Tuning a nanobody against antibiotic biosynthesis monooxygenase

The surface this nanobody covers on antibiotic biosynthesis monooxygenase, from Actinomycetes, has two parts: a helical patch where hydrophobic side chains lie among arginines, and a neighbouring loop that carries acidic residues. All structures and outcomes here are computed, and none is measured in a laboratory.

Target sequence: MLLVCRFATTPDLLARARTALELLTTADGCLGGELGRSVDEPDRWVLTVRFASVDAYRRALSPFPVREHVVPLLSEALADEPATFETLLRAKAGSVEQHESLRA

Starting nanobody: EVQLVESGGGLVQPGGSLRLSCAASGFTVSDYTMAWFRQAPGKEREGVSGIYAFAGMTYYADSVKGRFTISSDNAKNTVYLQMNSLRPEDTAVYYCARAASELTRSLRARFFDYWGKGTLVTVSS

Folding the sequences together gives this model.
């Protein structure tokens, strides 16, 4: 499960994203995340977070600190862009794992 | 059977308020992104607001931020759109929609597969 949120530049985006990553990456089943800035469009940012499963993603949204500090940030993501992706391939060190889609 | 029934549309003066309701059956509203779309004559259907009630996520188009509030009553399986400070450009048919997937988190109309029949909102002097 991949979360890919895109943002326009806003005040304190970097600080808010730091807090969001700290909270989300302590959740069971969170595999990591990053905040990036587009090299081509400097007013465009991406927050990526990887989860082991759909259930891990949903559970990560339940704690009160996440709802207080992370959910408002995620709600500011560009809403006309796809933000949630099934993981179909995962690789590390040259080894690729294929995952079956939950959708037919 | 999935059904969405909108209500609450009508004629109001500029600066007025309306509250739209979307009564859902056949699924649990908090499991999906629910959204309001609107279509003015001669225009494409556009996203107005969305809610993923499970996590408390809400989304608003820039043109309605600060004036419209989306909410849900999960016990009644119903989504609401409170529309304040209405303007003539808000005149449209408003549609309630459910995302095709429980994982959808965006407001593009093609990602929604169940739609109500719409309720007309007219803002006019």
């Amino acid at each position: 499960m991949l979360l890919v949120c895109r943002f326009a530049t806003t005040p304190d985006l970097l600080a808010r994203a730091r807090t969001a990553l700290e909270l989300l990456t302590t959740a069971d089943g969170c595999l990591g995340g990053e905040l990036g800035r587009s090299v081509d469009e400097p007013d465009r940012w991406v927050l990526t977070v990887r989860f082991a499963s759909v259930d891990a993603y949903r559970r990560a949204l339940s704690p009160f600190p996440v709802r207080e500090h992370v959910v408002p940030l995620l709600s500011e993501a560009l809403a006309d862009e796809p933000a949630t992706f099934e993981t179909l391939l995962r690789a590390k060190a040259g080894s690729v794992e294929q995952h079956e889609s939950l959708r037919a | 059977e999935v059904q969405l029934v909108e209500s609450g549309g009508g004629l109001v003066q500029p600066g007025g308020s309306l509250r739209l309701s979307c009564a859902a059956s056949g699924f649990t509203v908090s499991d999906y992104t629910m959204a309001w779309f609107r279509q003015a004559p001669g225009k494409e259907r556009e996203g107005v607001s969305g809610i993923y009630a499970f996590a408390g996520m809400t989304y608003y188009a820039d043109s309605v931020k600060g004036r419209f509030t989306i909410s849900s009553d999960n016990a009644k399986n119903t989504v609401y759109l409170q529309m304040n400070s209405l303007r003539p450009e808000d005149t449209a048919v408003y549609y309630c929609a459910r995302a095709a997937s429980e994982l959808t988190r965006s407001l593009r109309a093609r990602f929604f597969d169940y739609w109500g029949k719409g309720t007309l909102v007219t803002v006019s002097s």

Numbering is sequential along each chain, with no antibody scheme. At the start, the binder's CDR2 loop lays F54, A55, M57 and Y59 across the target's helices. In CDR3, E102 pairs with target R58, while L103, R105, L107, R108 and F111 engage the target loop between A79 and T84. Each mutant is built on and compared with the current lead, initially the starting nanobody.

1. What does G56R in CDR2 do? It is predicted to impair binding. Binder G56 only grazes target R67 and V71, whereas the new arginine brings a positive charge close to R67. Repulsion is a plausible cause, and the glycine stays.

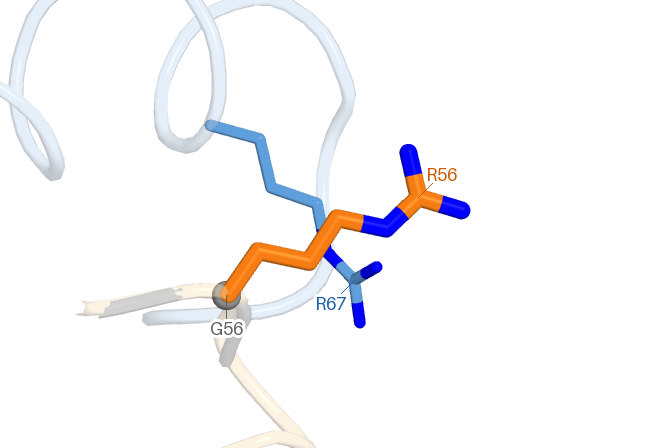
G56R beside target R67, with the old side chain in gray, the new one in orange and target residues in blue. The close-ups each come from a single predicted structure, whose polar contacts are dashed; the text counts only contacts that most of the models share.

2. How does Y52I in CDR2 fare together with S101D in CDR3? The mutant ranks far lower. Binder Y52 lightly touches target R58 and L61, and S101 has no stable partner. After the swaps, the nanobody cannot be placed reliably on the target, so there are no new contacts to read, and neither swap can be blamed alone.

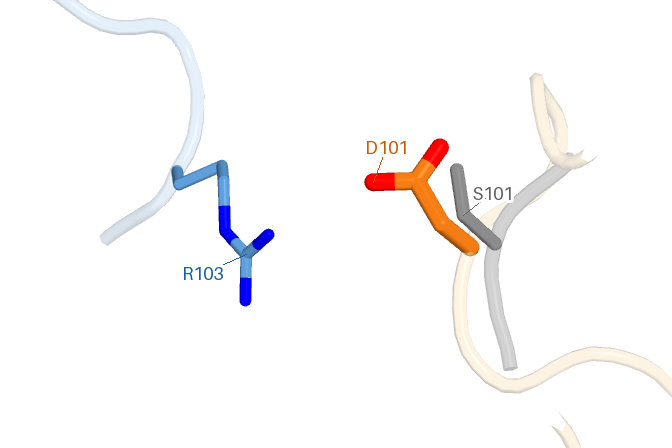
S101D shown with target R103.

3. What follows from S101G alone in CDR3? The modelled interface deteriorates sharply. Binder S101 has no steady contact to lose, yet the glycine mutant has no dependable docking position. The contacts do not explain this; perhaps glycine loosens the backbone just before binder E102 and L103, which both engage the target.

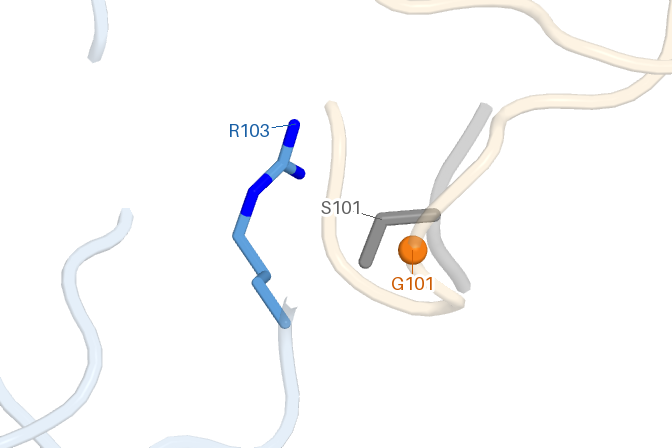
S101G shown with target R103.

4. Where does a mutant with Y59W in CDR2 and L103S and F111Q in CDR3 rank? It ranks far worse. In the current lead, Y59 rests on target S75, L103 on V54 and F111 on P82, but the mutant's placement is uncertain. Making two hydrophobic CDR3 side chains polar may remove useful packing, although the three swaps are not separated.

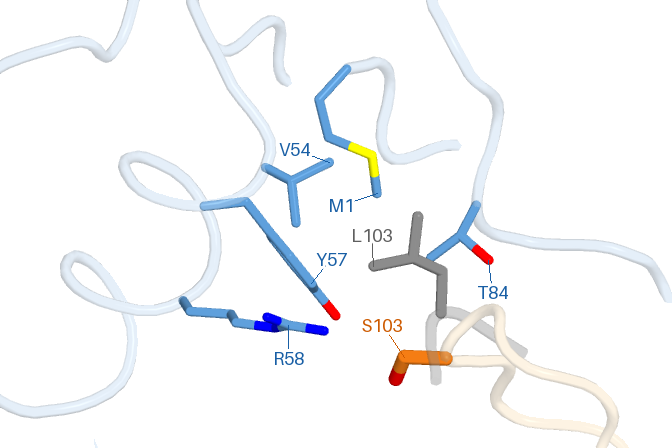
L103S laid onto the earlier design's pose, with target M1, V54, Y57, R58 and T84.

5. What about the adjacent CDR2 swaps T58S and Y59R? Together they are predicted to be very harmful. Binder T58 brushes target S75 and Y59 lies against it, while the mutant yields no trustworthy complex. A flexible, charged arginine may be a poor substitute for a flat ring here, though losing threonine's methyl group could also matter.

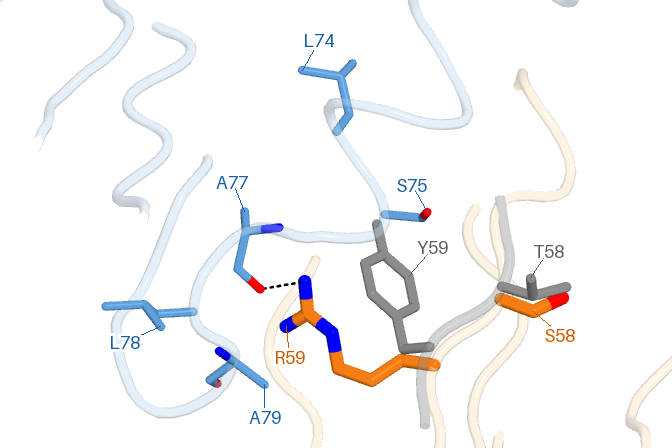
Y59R and T58S with target L74, S75, A77, L78 and A79.

6. How does the design respond to A55L and M57L in CDR2 plus R108P in CDR3? It ranks much lower. Beforehand, binder A55 and M57 share target L61, M57 also reaches V71 and L74, and R108 leans on D80. Afterwards, no clear arrangement emerges. The leucines might fit the helical patch poorly, or proline might distort CDR3.

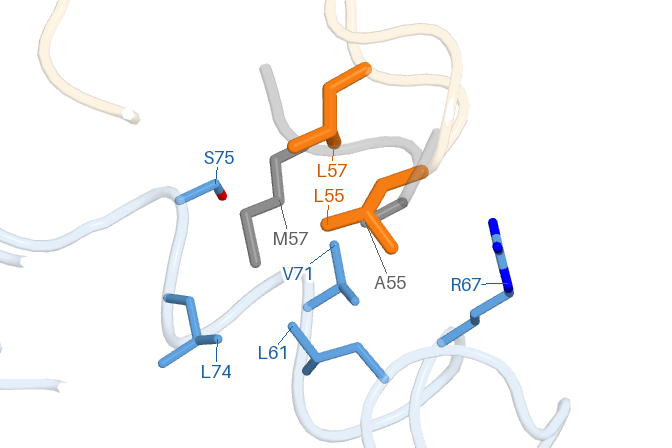
M57L and A55L with target L61, R67, V71, L74 and S75.

7. What happens when Y59W in CDR2 is paired with S106G in CDR3? The modelled interface improves. Binder W59 keeps the contact with target S75 and extends its larger ring to A79. Binder S106 skims target A79, E81 and P82, whereas G106 skims only A79, and binder F111 gains packing against E81. Either broader ring coverage or a freer CDR3 backbone could be responsible. Both swaps enter the current lead.

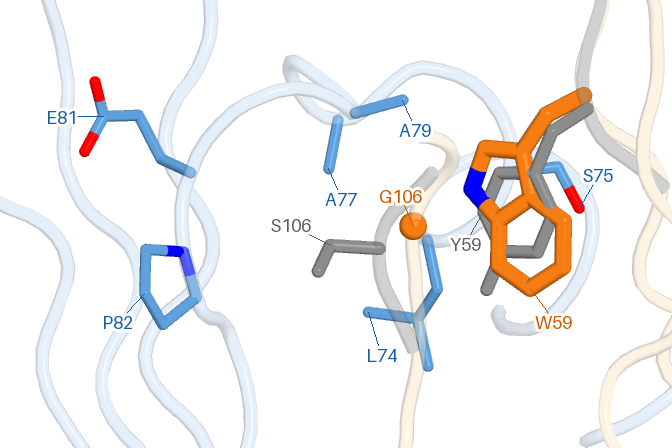
Y59W and S106G with target L74, S75, A77, A79, E81 and P82.

8. What is the effect of L103F with R110K, both in CDR3? The pair is predicted to impair binding severely. Binder L103 nestles against target V54 and Y57 and makes a backbone hydrogen bond to T84, while R110 has no lasting contact. The mutant lacks a reliable pose. A rigid phenyl ring may not fit the leucine's space, but an indirect effect of the lysine remains possible.

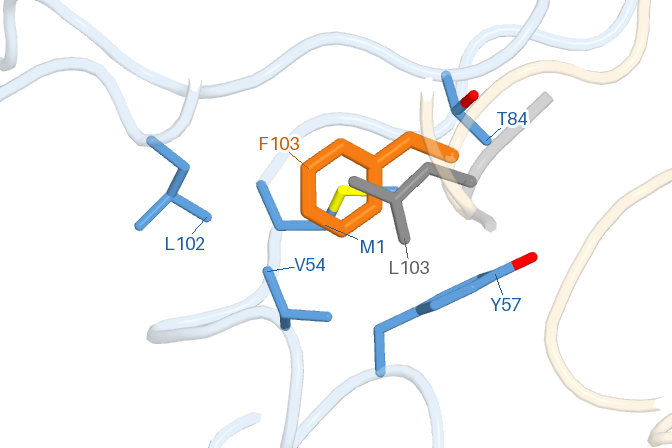
L103F with target M1, V54, Y57, T84 and L102.

9. How does Y52H in CDR2 compare with the current lead? It ranks far worse. The tyrosine only brushes target R58 and L61, and histidine makes no steady contact. Elsewhere, binder A55 and M57 both lose target L61, and binder R105 loses its hydrogen bond to target Y57. This suggests that the tyrosine holds its neighbours in position in a way the smaller, more polar ring cannot.

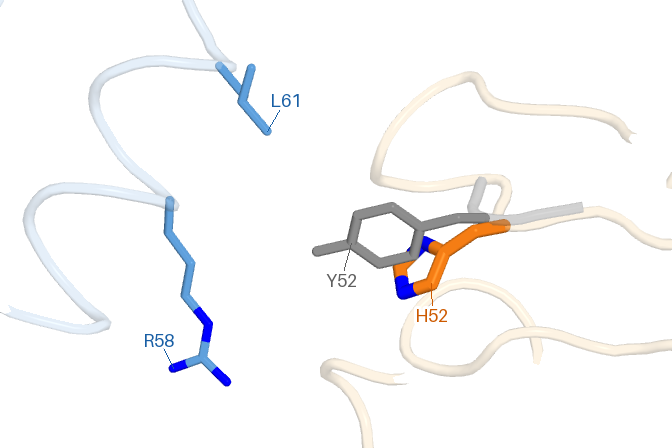
Y52H with target R58 and L61.

10. What comes of A55T in CDR2? This swap is predicted to be very harmful. Threonine sits against target L61 just as alanine does, though binder M57 loses its own contact with L61. That modest change does not fully explain so large a drop. One possibility is that threonine's hydroxyl is poorly accommodated against a hydrophobic surface.

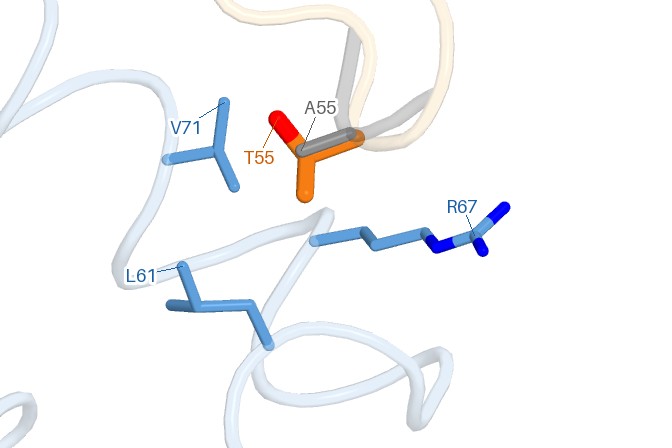
A55T with target L61, R67 and V71.

11. How do G56H and M57W in CDR2 fare alongside L107V in CDR3? The modelled interface deteriorates greatly. In the current lead, G56 grazes target V71, M57 covers L61, V71 and L74, and L107 holds A79 through packing and a hydrogen bond between backbones. The mutant cannot be positioned with confidence. Two added rings may crowd the helices, or valine may disturb the backbone pairing.

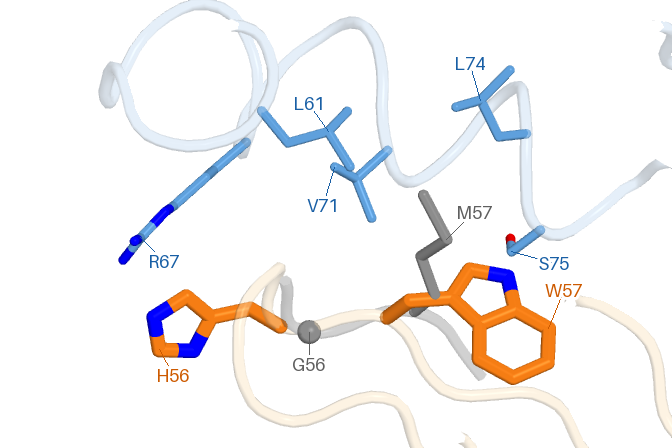
M57W and G56H with target L61, R67, V71, L74 and S75.

12. Where do W59Y in CDR2 and S101D and F111Y in CDR3 leave the design? It ranks higher. Binder D101 forms a salt bridge with target R103, where serine had no regular partner. The restored Y59 touches target S75 and A79 only lightly, and Y111 trades packing on E81 and P82 for glancing contacts along that loop. The new charge pair is the likeliest benefit, though it is not isolated. The current lead now carries S101D, S106G and F111Y.

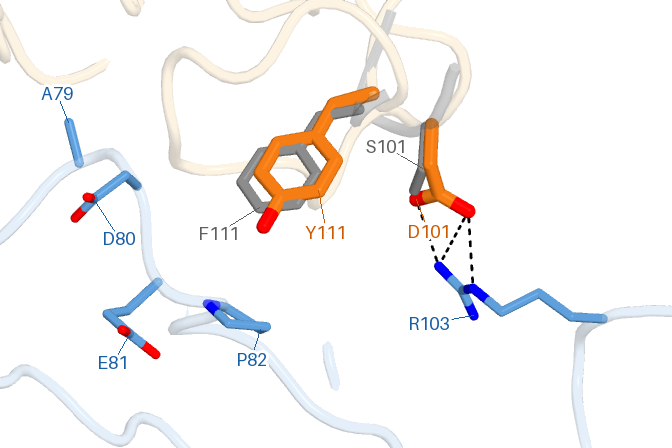
F111Y and S101D with target A79, D80, E81, P82 and R103.

13. What results from Y52N and F54W in CDR2 with R108Q in CDR3? The mutant ranks far lower. Binder W54 adds target Y57 and L61 to the existing R58 contact, while Q108 and R105 gain hydrogen bonds to the target backbone at D80 and L74, respectively. However, N52 has no stable contact, A55 loses target L61, and M57 loses L61 and V71. The resemblance to Y52H points to the missing tyrosine, although tryptophan could also displace its neighbours.

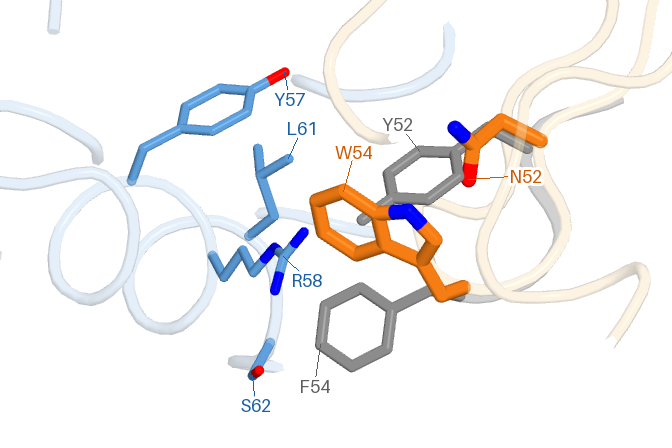
F54W and Y52N with target Y57, R58, L61 and S62.

14. What do G56T in CDR2 and D101W and E102Y in CDR3 do together? They are predicted to impair binding greatly. Binder D101 and E102 form salt bridges with target R103 and R58, which uncharged aromatic rings cannot reproduce, and the mutant has no well-defined placement. Losing both acids is a reasonable explanation, though adding a side chain at binder position 56 may contribute.

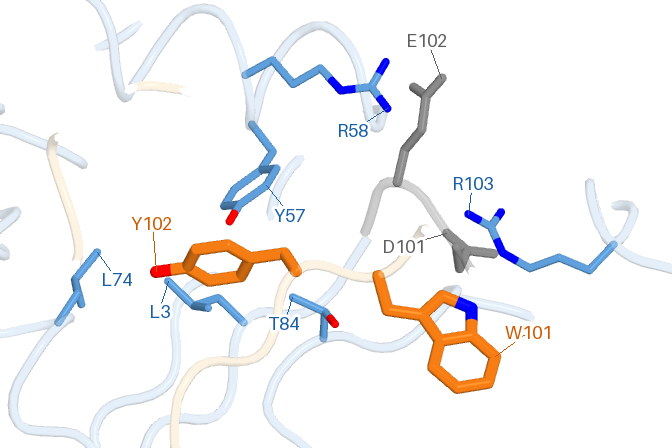
D101W and E102Y laid onto the earlier design's pose, with target L3, Y57, R58, L74, T84 and R103.

15. How does the combination of F54K and A55V in CDR2 with Y111S in CDR3 rank? It ranks about the same and is not carried forward. Binder K54 loses packing on target R58 but keeps the backbone hydrogen bond to R67, V55 reaches V71 as well as L61, and S111 falls out of contact. Binder M57 trades target L61 for S75, Y59 settles on A79, and R108 bonds to the backbone of E81, while R105 no longer packs against T84. Gains and losses may cancel. Valine resembles threonine in shape, which hints that polarity is the difficulty with A55T.

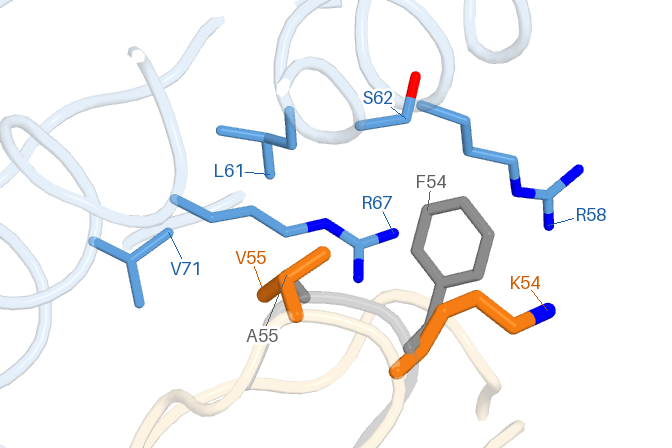
A55V and F54K with target R58, L61, S62, R67 and V71.

16. What does M57I in CDR2 bring? It is predicted to improve binding. Methionine spans target L61, V71 and L74, whereas isoleucine sits on L74 and S75. Binder Y59 also gains packing against target A79, and R105 against target Y57. The shorter, stiffer side chain remains hydrophobic and may let both binder loops seat more closely. M57I joins the current lead.

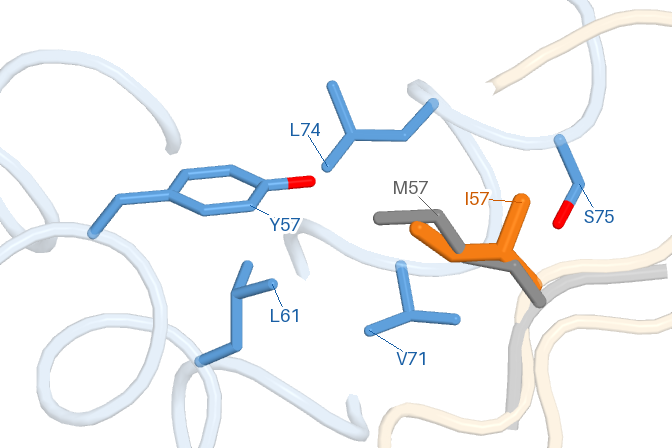
M57I with target Y57, L61, V71, L74 and S75.

17. How does L103M in CDR3 fare? It is predicted to be harmless, ranking about level with the current lead. Methionine preserves the packing on target V54 and Y57 and the backbone hydrogen bond to T84. It also reaches target M1, while binder I57 loses S75. A flexible hydrophobic chain seems to do the same job as leucine, and L103 stays.

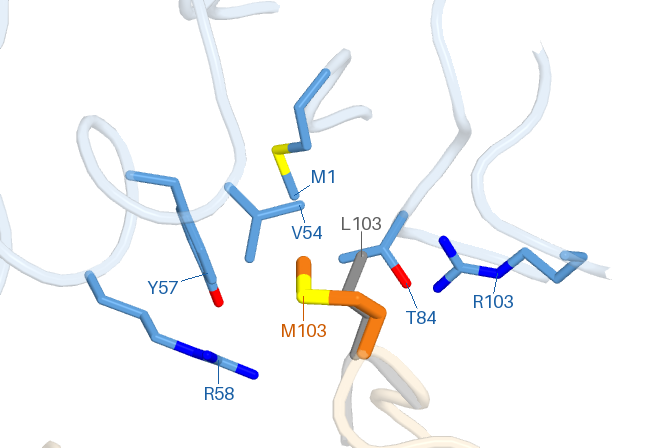
L103M with target M1, V54, Y57, R58, T84 and R103.

The best design overall is mutant 16, which carries M57I, S101D, S106G and F111Y. It ranks far better than the starting nanobody, and its interface is predicted with confidence.

Final sequence: EVQLVESGGGLVQPGGSLRLSCAASGFTVSDYTMAWFRQAPGKEREGVSGIYAFAGITYYADSVKGRFTISSDNAKNTVYLQMNSLRPEDTAVYYCARAADELTRGLRARYFDYWGKGTLVTVSS

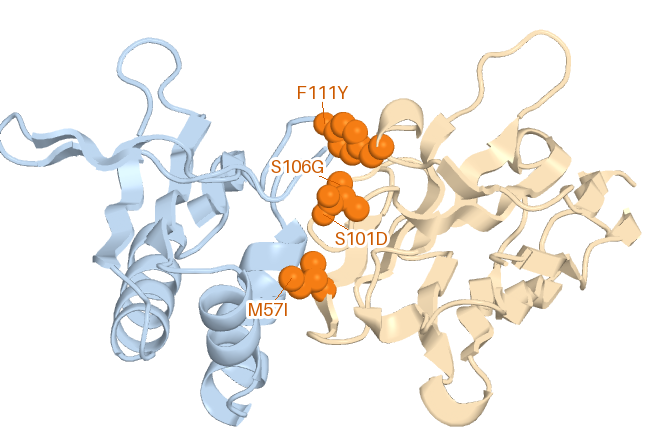
The whole final complex, with the target in pale blue, the binder in pale orange and side chains that differ from the start as orange spheres.

Against this target's helices, the predictions favor compact, nonpolar side chains in CDR2: alanine at binder position 55 on target L61, and isoleucine at 57 on L74 and S75. An aromatic ring at 59 covers target A79, while backbone hydrogen bonds link binder 54 to target R67 and binder 58 to S75. Binder Y52 and G56 are worth keeping despite their slight contacts.

In CDR3, the predictions favor acids at 101 and 102 facing target R103 and R58, and leucine or methionine at 103 against target V54 and Y57. Binder R105 engages target Y57 and T84, L107 holds A79, and R108 rests on D80. Binder G106 and Y111 arrive with other swaps, so their separate value is unknown, and the rings at 54 and 111 appear replaceable in at least one combination.

On the binder, the predictions argue against a positive charge at 56 beside target R67, a polar side chain at 55, glycine at 101 and replacement of Y52. Bulky rings at 57 or 103 are also suspect, though they appear only alongside other swaps.